Designing a minibinder for the phosphohistidine phosphatase SixA

A surface that mixes charged side chains, exposed backbone and hydrophobic patches poses a chemical problem: a binder must cover the greasy parts without stranding polar groups away from water. The target here, SixA from Oceanospirillaceae, offers such a surface, largely on loops, to a helical minibinder of 92 residues. All structures and outcomes below are computed predictions, untested by experiment.

Target sequence: MKFYLMRHGEAEFTAPSDAQRHLTEQGVALLNRRLDSLKQELHDISCIIHSPYVRTLETAELVSRCFNVSDLYSSDLWTPESSPEKALASLEPYTEHTPLIVTHMPIIAYVEALCCEGNVSSPRSFGCGEISSITADWPAAGLGVLTHRF

Starting binder: DKEAYQLFIDYLNFLKKRIKASPDYKGSSAQELIEAFEEAKKEGKPLEDVFSPEEAAEKLEDLLDFIEETGVASEEIKKLLQELLDEFKEEL

Predicted complex (target, then binder):
Amino acid sequence: MKFYLMRHGEAEFTAPSDAQRHLTEQGVALLNRRLDSLKQELHDISCIIHSPYVRTLETAELVSRCFNVSDLYSSDLWTPESSPEKALASLEPYTEHTPLIVTHMPIIAYVEALCCEGNVSSPRSFGCGEISSITADWPAAGLGVLTHRF
Amino acid sequence: DKEAYQLFIDYLNFLKKRIKASPDYKGSSAQELIEAFEEAKKEGKPLEDVFSPEEAAEKLEDLLDFIEETGVASEEIKKLLQELLDEFKEEL
């Protein structure tokens, strides 16, 4: 299978809660420009999975519009504090699809490390809107290869 | 730059519950950091206006020391915080 891991765009510092922080105007503008420049690389996205946070939903909506992907799924397994093992295993139903997952630091770095290195001991940070492309025989520890970062 | 402050915000939001739950929290440098962070949030101040890159690096060093002493976060989190600290130091 193939899947993408994406960190949400630049978000406002202030909100009623962390989960309710919106993307900044600049965050939206940069994401739109970046996603437009990646149409040839990411045109194979077939569905989008996102955490229930406002900034990940808004990022997912920008991806949906840019790539004409209508299948958006909210998942509590992709919050910042979620288990990276459970998050990775949740991709099992998508082995015949090409999902793009919009999530957060640190879980995004843990899932990349878990899938590609077999453990979470050497995570690497993601910038806002940064995307990893991963191929895997199965969405499990050590069975993936990081093919590119955008 | 803005990318470093975006990570700083996300890490502090991620860690603050664990930090506050530590029996060593009260009277610590970690308490000072979390209080400054929450005050800036309440006032609507951008975090880059509260901490210069040099001050952010100093606060991250103190936070890493607190984590080392208390064990409130994993080695993996310490590696991510160290990466962020290095990013702020590159701006100096």

Each mutant is made from, and compared with, the baseline, meaning the best design so far.

1. In binder helix 1, Glu3 hydrogen-bonds to the backbone of target Cys128, and Asp10 forms salt bridges with target Arg7 and Arg21. With tyrosine in place of both, does the binder gain or lose predicted affinity? It loses a great deal, and no reliable bound position emerges. Lost charge pairing and added bulk are plausible causes, though neither substitution is isolated.

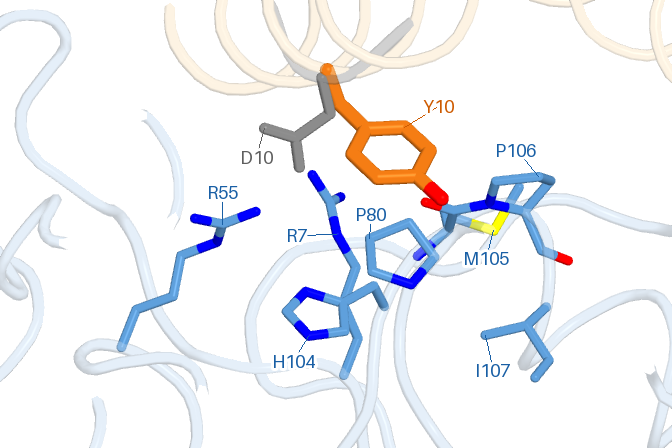
Tyrosine in place of Asp10, overlaid on the baseline pose near target Arg7, Arg55 and Met105, with the old side chain gray, the new orange and the target blue. In every panel, a dashed line is a polar contact in that particular model; the text goes by what most predictions agree on, which may be fewer bonds.

2. Binder Leu80, in helix 4, rests against target Met105, Pro123 and Ser125. What does phenylalanine in its place do to predicted affinity? It lowers it sharply, leaving the binder's placement uncertain. The rigid ring may be too large for a space that suits leucine.

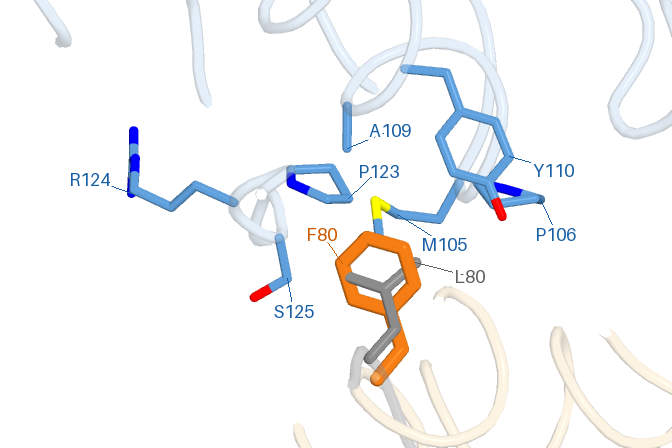
Phenylalanine in place of Leu80, among target Met105, Pro106, Tyr110 and Pro123.

3. Gly44, in a binder loop, only grazes target Thr14. Is the target predicted to be held more firmly with serine in its place? No, about as firmly, so glycine stays. Serine also just grazes Thr14, suggesting that this position contributes little.

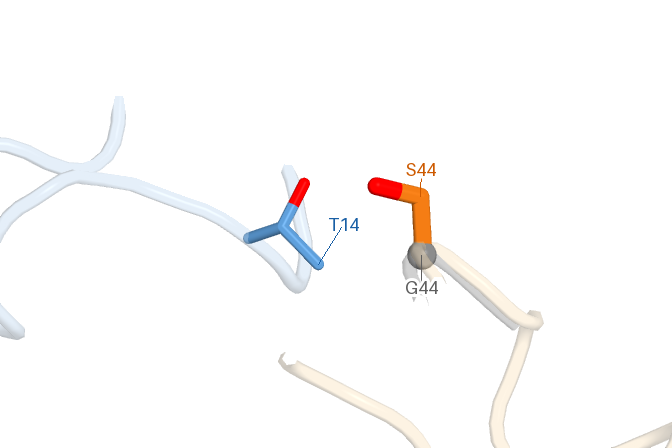
Serine in place of Gly44, beside target Thr14.

4. Leu7 of binder helix 1 lies against target Arg7 and Met105. Does a mutant with methionine in its place gain or lose affinity? It is predicted to lose affinity, and its contacts cannot be assigned reliably. Both residues are hydrophobic, so leucine's branched shape may be what matters.

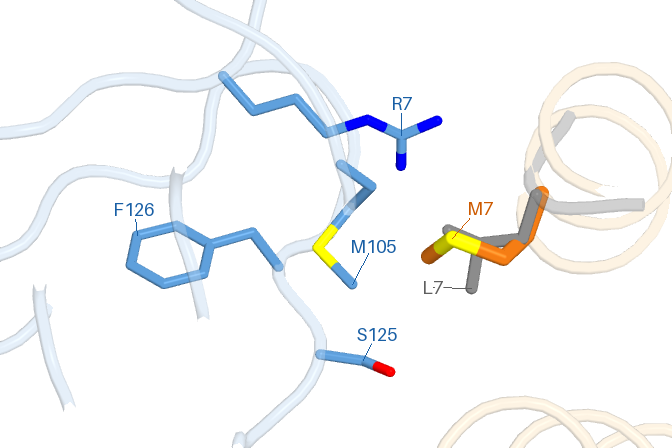
Methionine in place of Leu7, near target Arg7 and Met105.

5. Gln6 of binder helix 1 touches target Glu10 and Cys128 and hydrogen-bonds to the backbone of target Ala11. How does methionine in its place affect affinity? Predicted affinity falls steeply, with no dependable docking arrangement. Methionine has a similar length but lacks the amide, which points to the hydrogen bond as the likely loss.

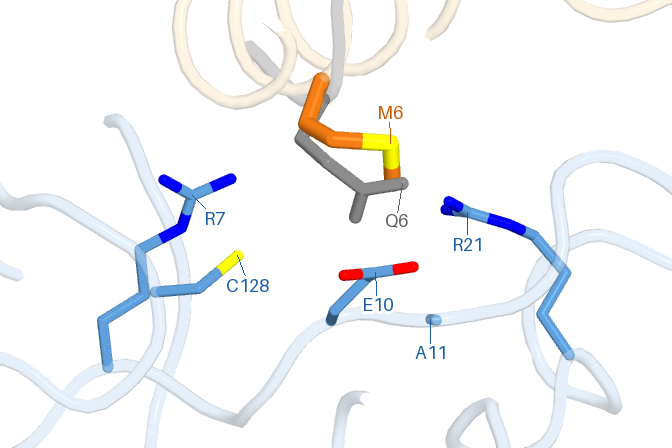
Methionine in place of Gln6, near target Glu10, Ala11 and Cys128.

6. Asn13 of binder helix 1 hydrogen-bonds to target Asp18. Would arginine in its place be expected to hold the target more firmly? No, far less firmly, and the modelled complex becomes uncertain. Arginine could in principle pair with aspartate, but it may be too long here, or be repelled by nearby target Arg21.

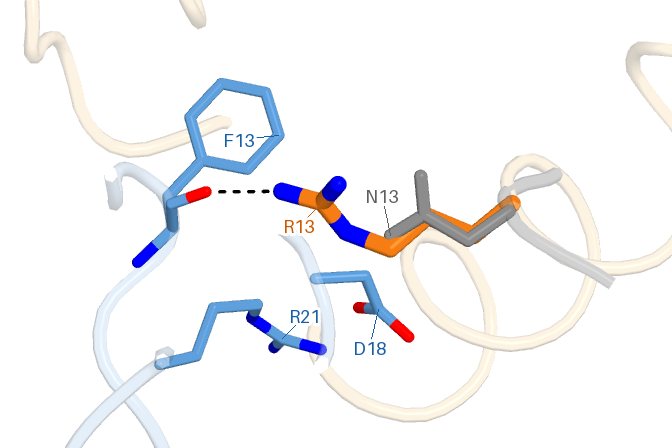
Arginine in place of Asn13, near target Phe13, Asp18 and Arg21.

7. Binder Ile9 in helix 1 and Ala40 in helix 2 both press against target Phe13. With threonine in place of Ile9 and glutamate in place of Ala40, is predicted affinity gained or lost? Much is lost, along with any well-defined placement. Both substitutions bring polarity to an aromatic ring that probably prefers hydrophobic neighbors, but their effects cannot be separated.

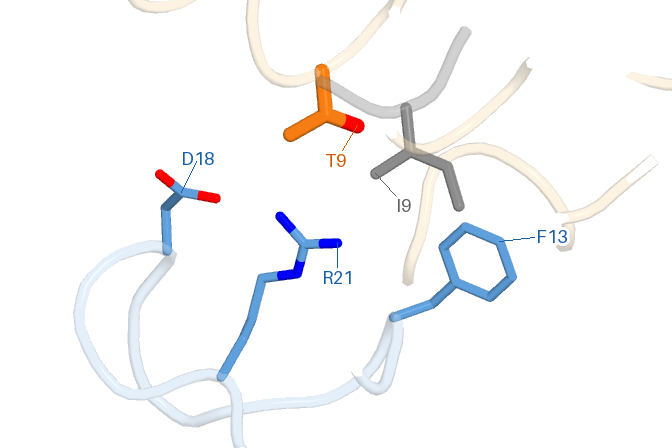
Threonine in place of Ile9, near target Phe13, Asp18 and Arg21.

8. Lys89 of binder helix 4 has no lasting contact with the target. What does glutamate in its place do to predicted affinity? It raises it greatly, and this mutant becomes the baseline. Glu89 makes no lasting contact either, so the contacts do not explain the gain.

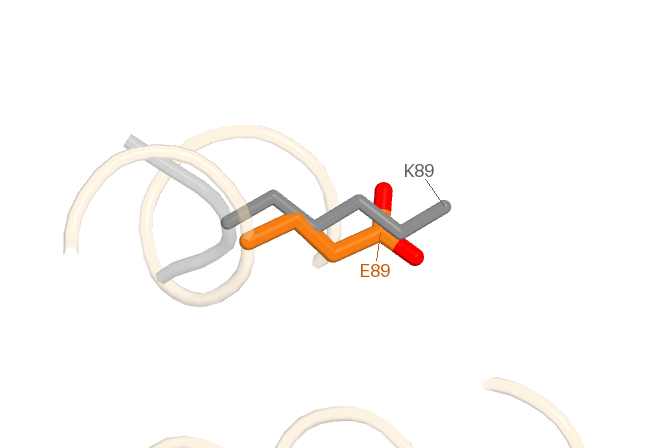
Glutamate in place of Lys89, with no target residue close enough to draw.

9. Phe14 of binder helix 1 sits against target Pro80, Glu81 and Pro106. Does tyrosine in its place make modelled binding firmer? No, it makes it weaker. Tyrosine touches the same residues, so the cause is unclear, although its hydroxyl may be awkward to accommodate in this baseline.

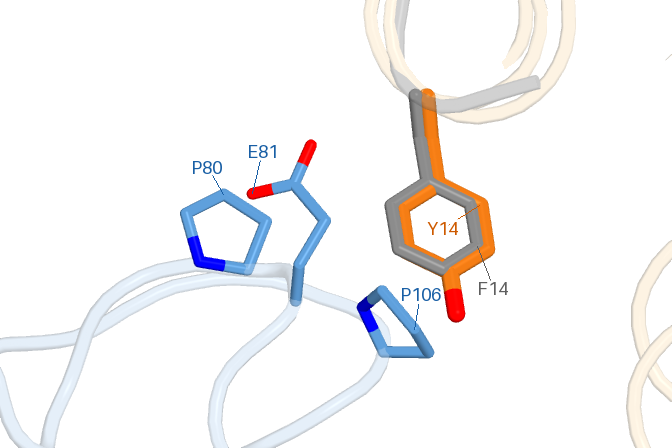
Tyrosine in place of Phe14, beside target Pro80, Glu81 and Pro106.

10. Glu76 of binder helix 4 lies along target Tyr110, Val120, Ser121 and Pro123. Does the binder gain or lose affinity with glutamine in its place? Neither: predicted affinity is roughly conserved, and the baseline stands. Glutamine keeps these contacts except Val120, suggesting that the charge is dispensable.

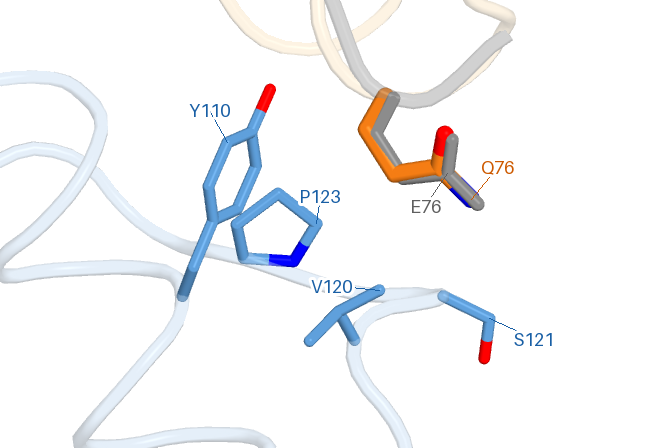
Glutamine in place of Glu76, near target Tyr110, Val120, Ser121 and Pro123.

11. Glu83 of binder helix 4 hydrogen-bonds to the backbone and side chain of target Ser125. What happens to predicted affinity with glutamine in its place? It rises, and Gln83 joins the baseline. The new residue bonds to the backbone of both target Pro123 and Ser125. The likely advantage is that an amide can donate a hydrogen bond to a backbone carbonyl, which a carboxylate cannot.

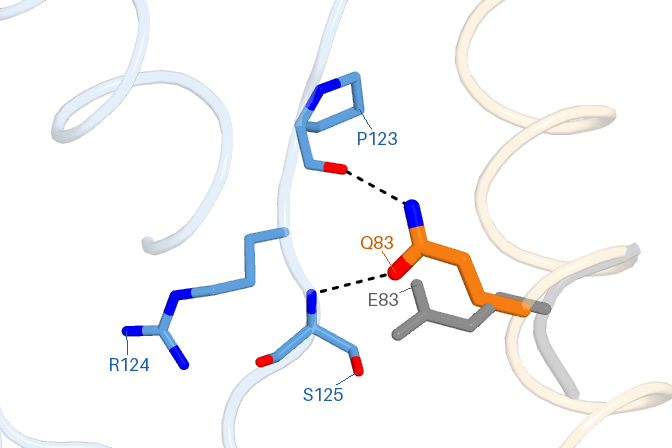
Glutamine in place of Glu83, beside target Pro123, Arg124 and Ser125.

12. Binder Ile9 touches target Phe13, while binder Asp10 pairs with target Arg7 and Arg21 and now also hydrogen-bonds to target His8. Is predicted binding firmer with threonine in place of Ile9 and asparagine in place of Asp10? No, it is far weaker, with no trustworthy bound arrangement. Asparagine keeps the shape but cannot form salt bridges, a plausible cause, though threonine may share the blame.

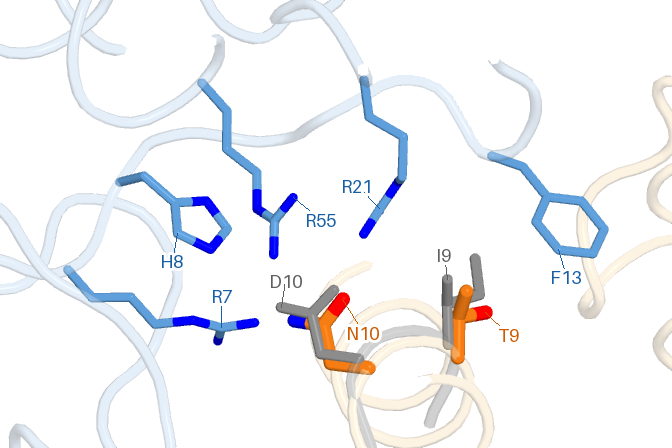
Asparagine in place of Asp10 and threonine in place of Ile9, overlaid on the baseline pose near target Arg7, His8, Phe13 and Arg21.

13. Binder Gln6 bonds to target Ala11, binder Asp10 to target Arg7, His8 and Arg21, and Phe37 of binder helix 2 meets target Phe13. With asparagine in place of Gln6, glutamate in place of Asp10 and tyrosine in place of Phe37, is affinity gained or lost? The prediction is a large loss. Asn6 loses the backbone bond and only brushes the target. Binder Glu10 pairs with target Arg21 and Arg55 but approaches the like charge of target Asp18. Tyr37 still meets Phe13, while binder Leu47 loses that ring and binder Lys41 loses target Thr14. Side-chain length probably matters at positions 6 and 10, though neither is tested alone.

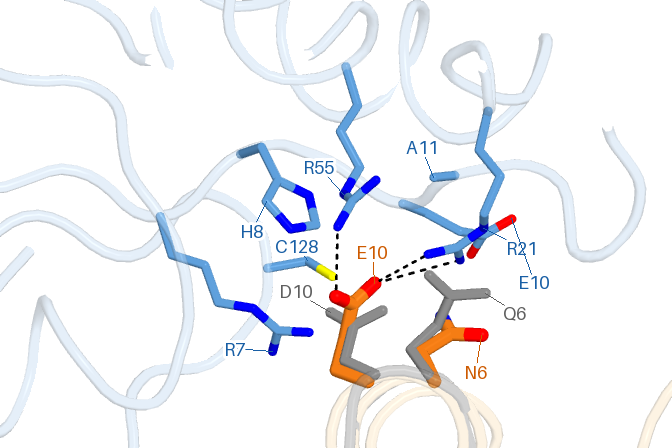
Glutamate in place of Asp10 and asparagine in place of Gln6, near target Arg7, Ala11, Arg21 and Arg55.

14. Binder Lys45, in a loop, skims target Phe13, and binder Glu87, in helix 4, skims target Ser125. What do methionine in place of Lys45 and asparagine in place of Glu87 do to predicted affinity? They lower it greatly. Met45 still skims Phe13 and Asn87 has no persistent contact, changes too small to explain the drop.

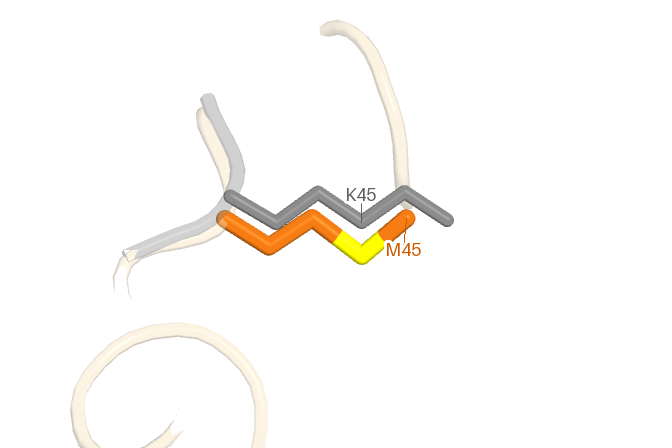
Methionine in place of Lys45, with no target residue close enough to draw.

15. Lys79 of binder helix 4 hydrogen-bonds to the backbone of target Ser121. Does valine in its place tighten the predicted grip? No, it stays about the same, as does the baseline. Valine leans on target Pro123 instead, apparently an even trade of a hydrogen bond for hydrophobic contact.

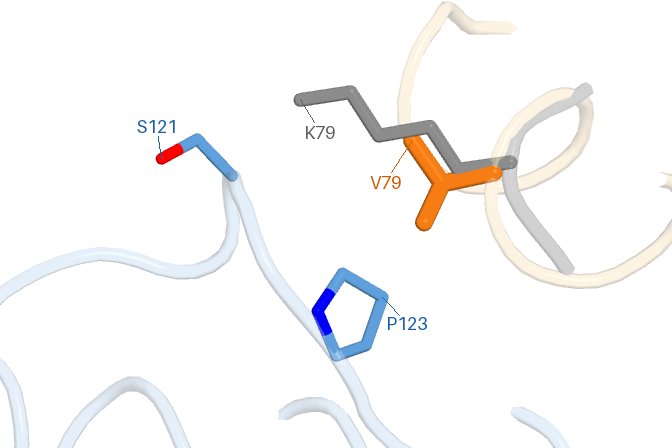
Valine in place of Lys79, near target Ser121 and Pro123.

16. Binder Phe14 touches target Pro80, Glu81 and Pro106. In binder helix 4, Glu76 touches target Tyr110, Val120, Ser121 and Pro123, and Ile77 touches target Pro106. With tyrosine in place of Phe14, glutamine in place of Glu76 and glutamate in place of Ile77, does the mutant gain or lose predicted affinity? It gains, and all three enter the baseline. Tyr14 keeps the same partners, Gln76 retains Tyr110 and Val120, and Glu77 merely brushes Tyr110. Earlier, Tyr14 alone was unfavorable and Gln76 alone neutral, so Glu77 or the combination may be responsible; the contacts offer no clear explanation.

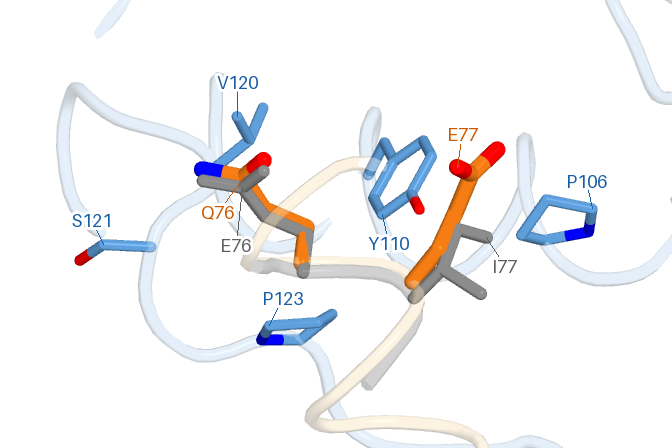
Glutamine in place of Glu76 and glutamate in place of Ile77, near target Pro106, Tyr110 and Val120.

17. Ala4 of binder helix 1 has no regular target partner, and binder Lys79 bonds to the backbone of target Ser121. What do proline in place of Ala4 and valine in place of Lys79 do to predicted affinity? They raise it, and both are kept. Val79 rests on target Pro123, Pro4 has no regular partner, and binder Glu3 gains a salt bridge to target Arg7 and contact with target Gly127. Proline may adjust the start of the helix, but it is never tested alone.

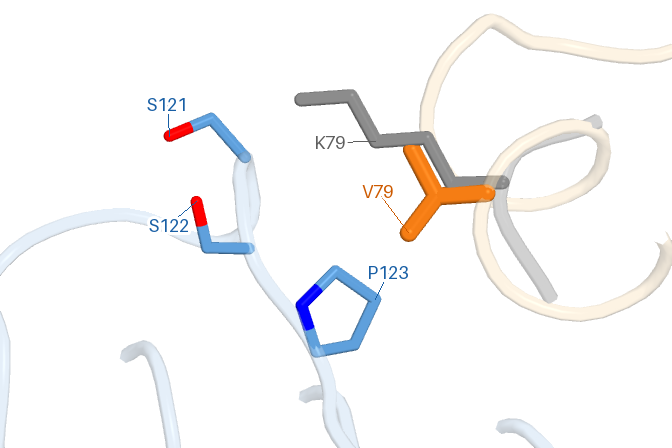
Valine in place of Lys79, beside target Ser121, Ser122 and Pro123.

The best design carries Pro4, Tyr14, Gln76, Glu77, Val79, Gln83 and Glu89. Its interface is modelled with confidence, and it is predicted to bind far better than the starting binder.

Final sequence: DKEPYQLFIDYLNYLKKRIKASPDYKGSSAQELIEAFEEAKKEGKPLEDVFSPEEAAEKLEDLLDFIEETGVASEQEKVLLQQLLDEFEEEL

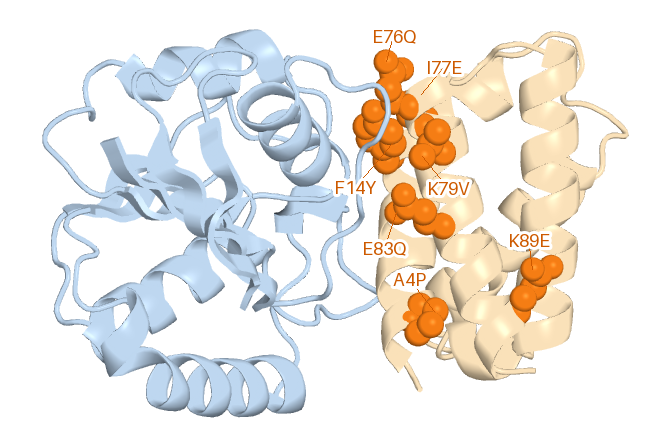
The final complex, with the target pale blue, the binder pale orange and side chains that differ from the start as orange spheres.

The predictions favor closely fitted polar residues on binder helix 1: aspartate at 10 for target Arg7, His8 and Arg21, glutamine at 6 for the target Ala11 backbone, asparagine at 13 for target Asp18, and glutamate at 3 for target Arg7 and Cys128. They also favor leucines at 7 and 80 against target Met105, an aromatic ring at 14 against target Pro80 and Pro106, and a hydrophobic cradle of binder Ile9, Phe37, Ala40 and Leu47 around target Phe13.

On binder helix 4, the predictions prefer an amide at 83 for the target's backbone and, for unexplained reasons, glutamate at 89, while positions 76 and 79 tolerate losing their charge. They disfavor methionine at 6 or 7, arginine at 13 and phenylalanine at 80. Judging from combined substitutions only, they also argue against resizing or neutralizing Asp10, adding polarity at 9 and 40, and replacing Lys45 and Glu87 with neutral residues.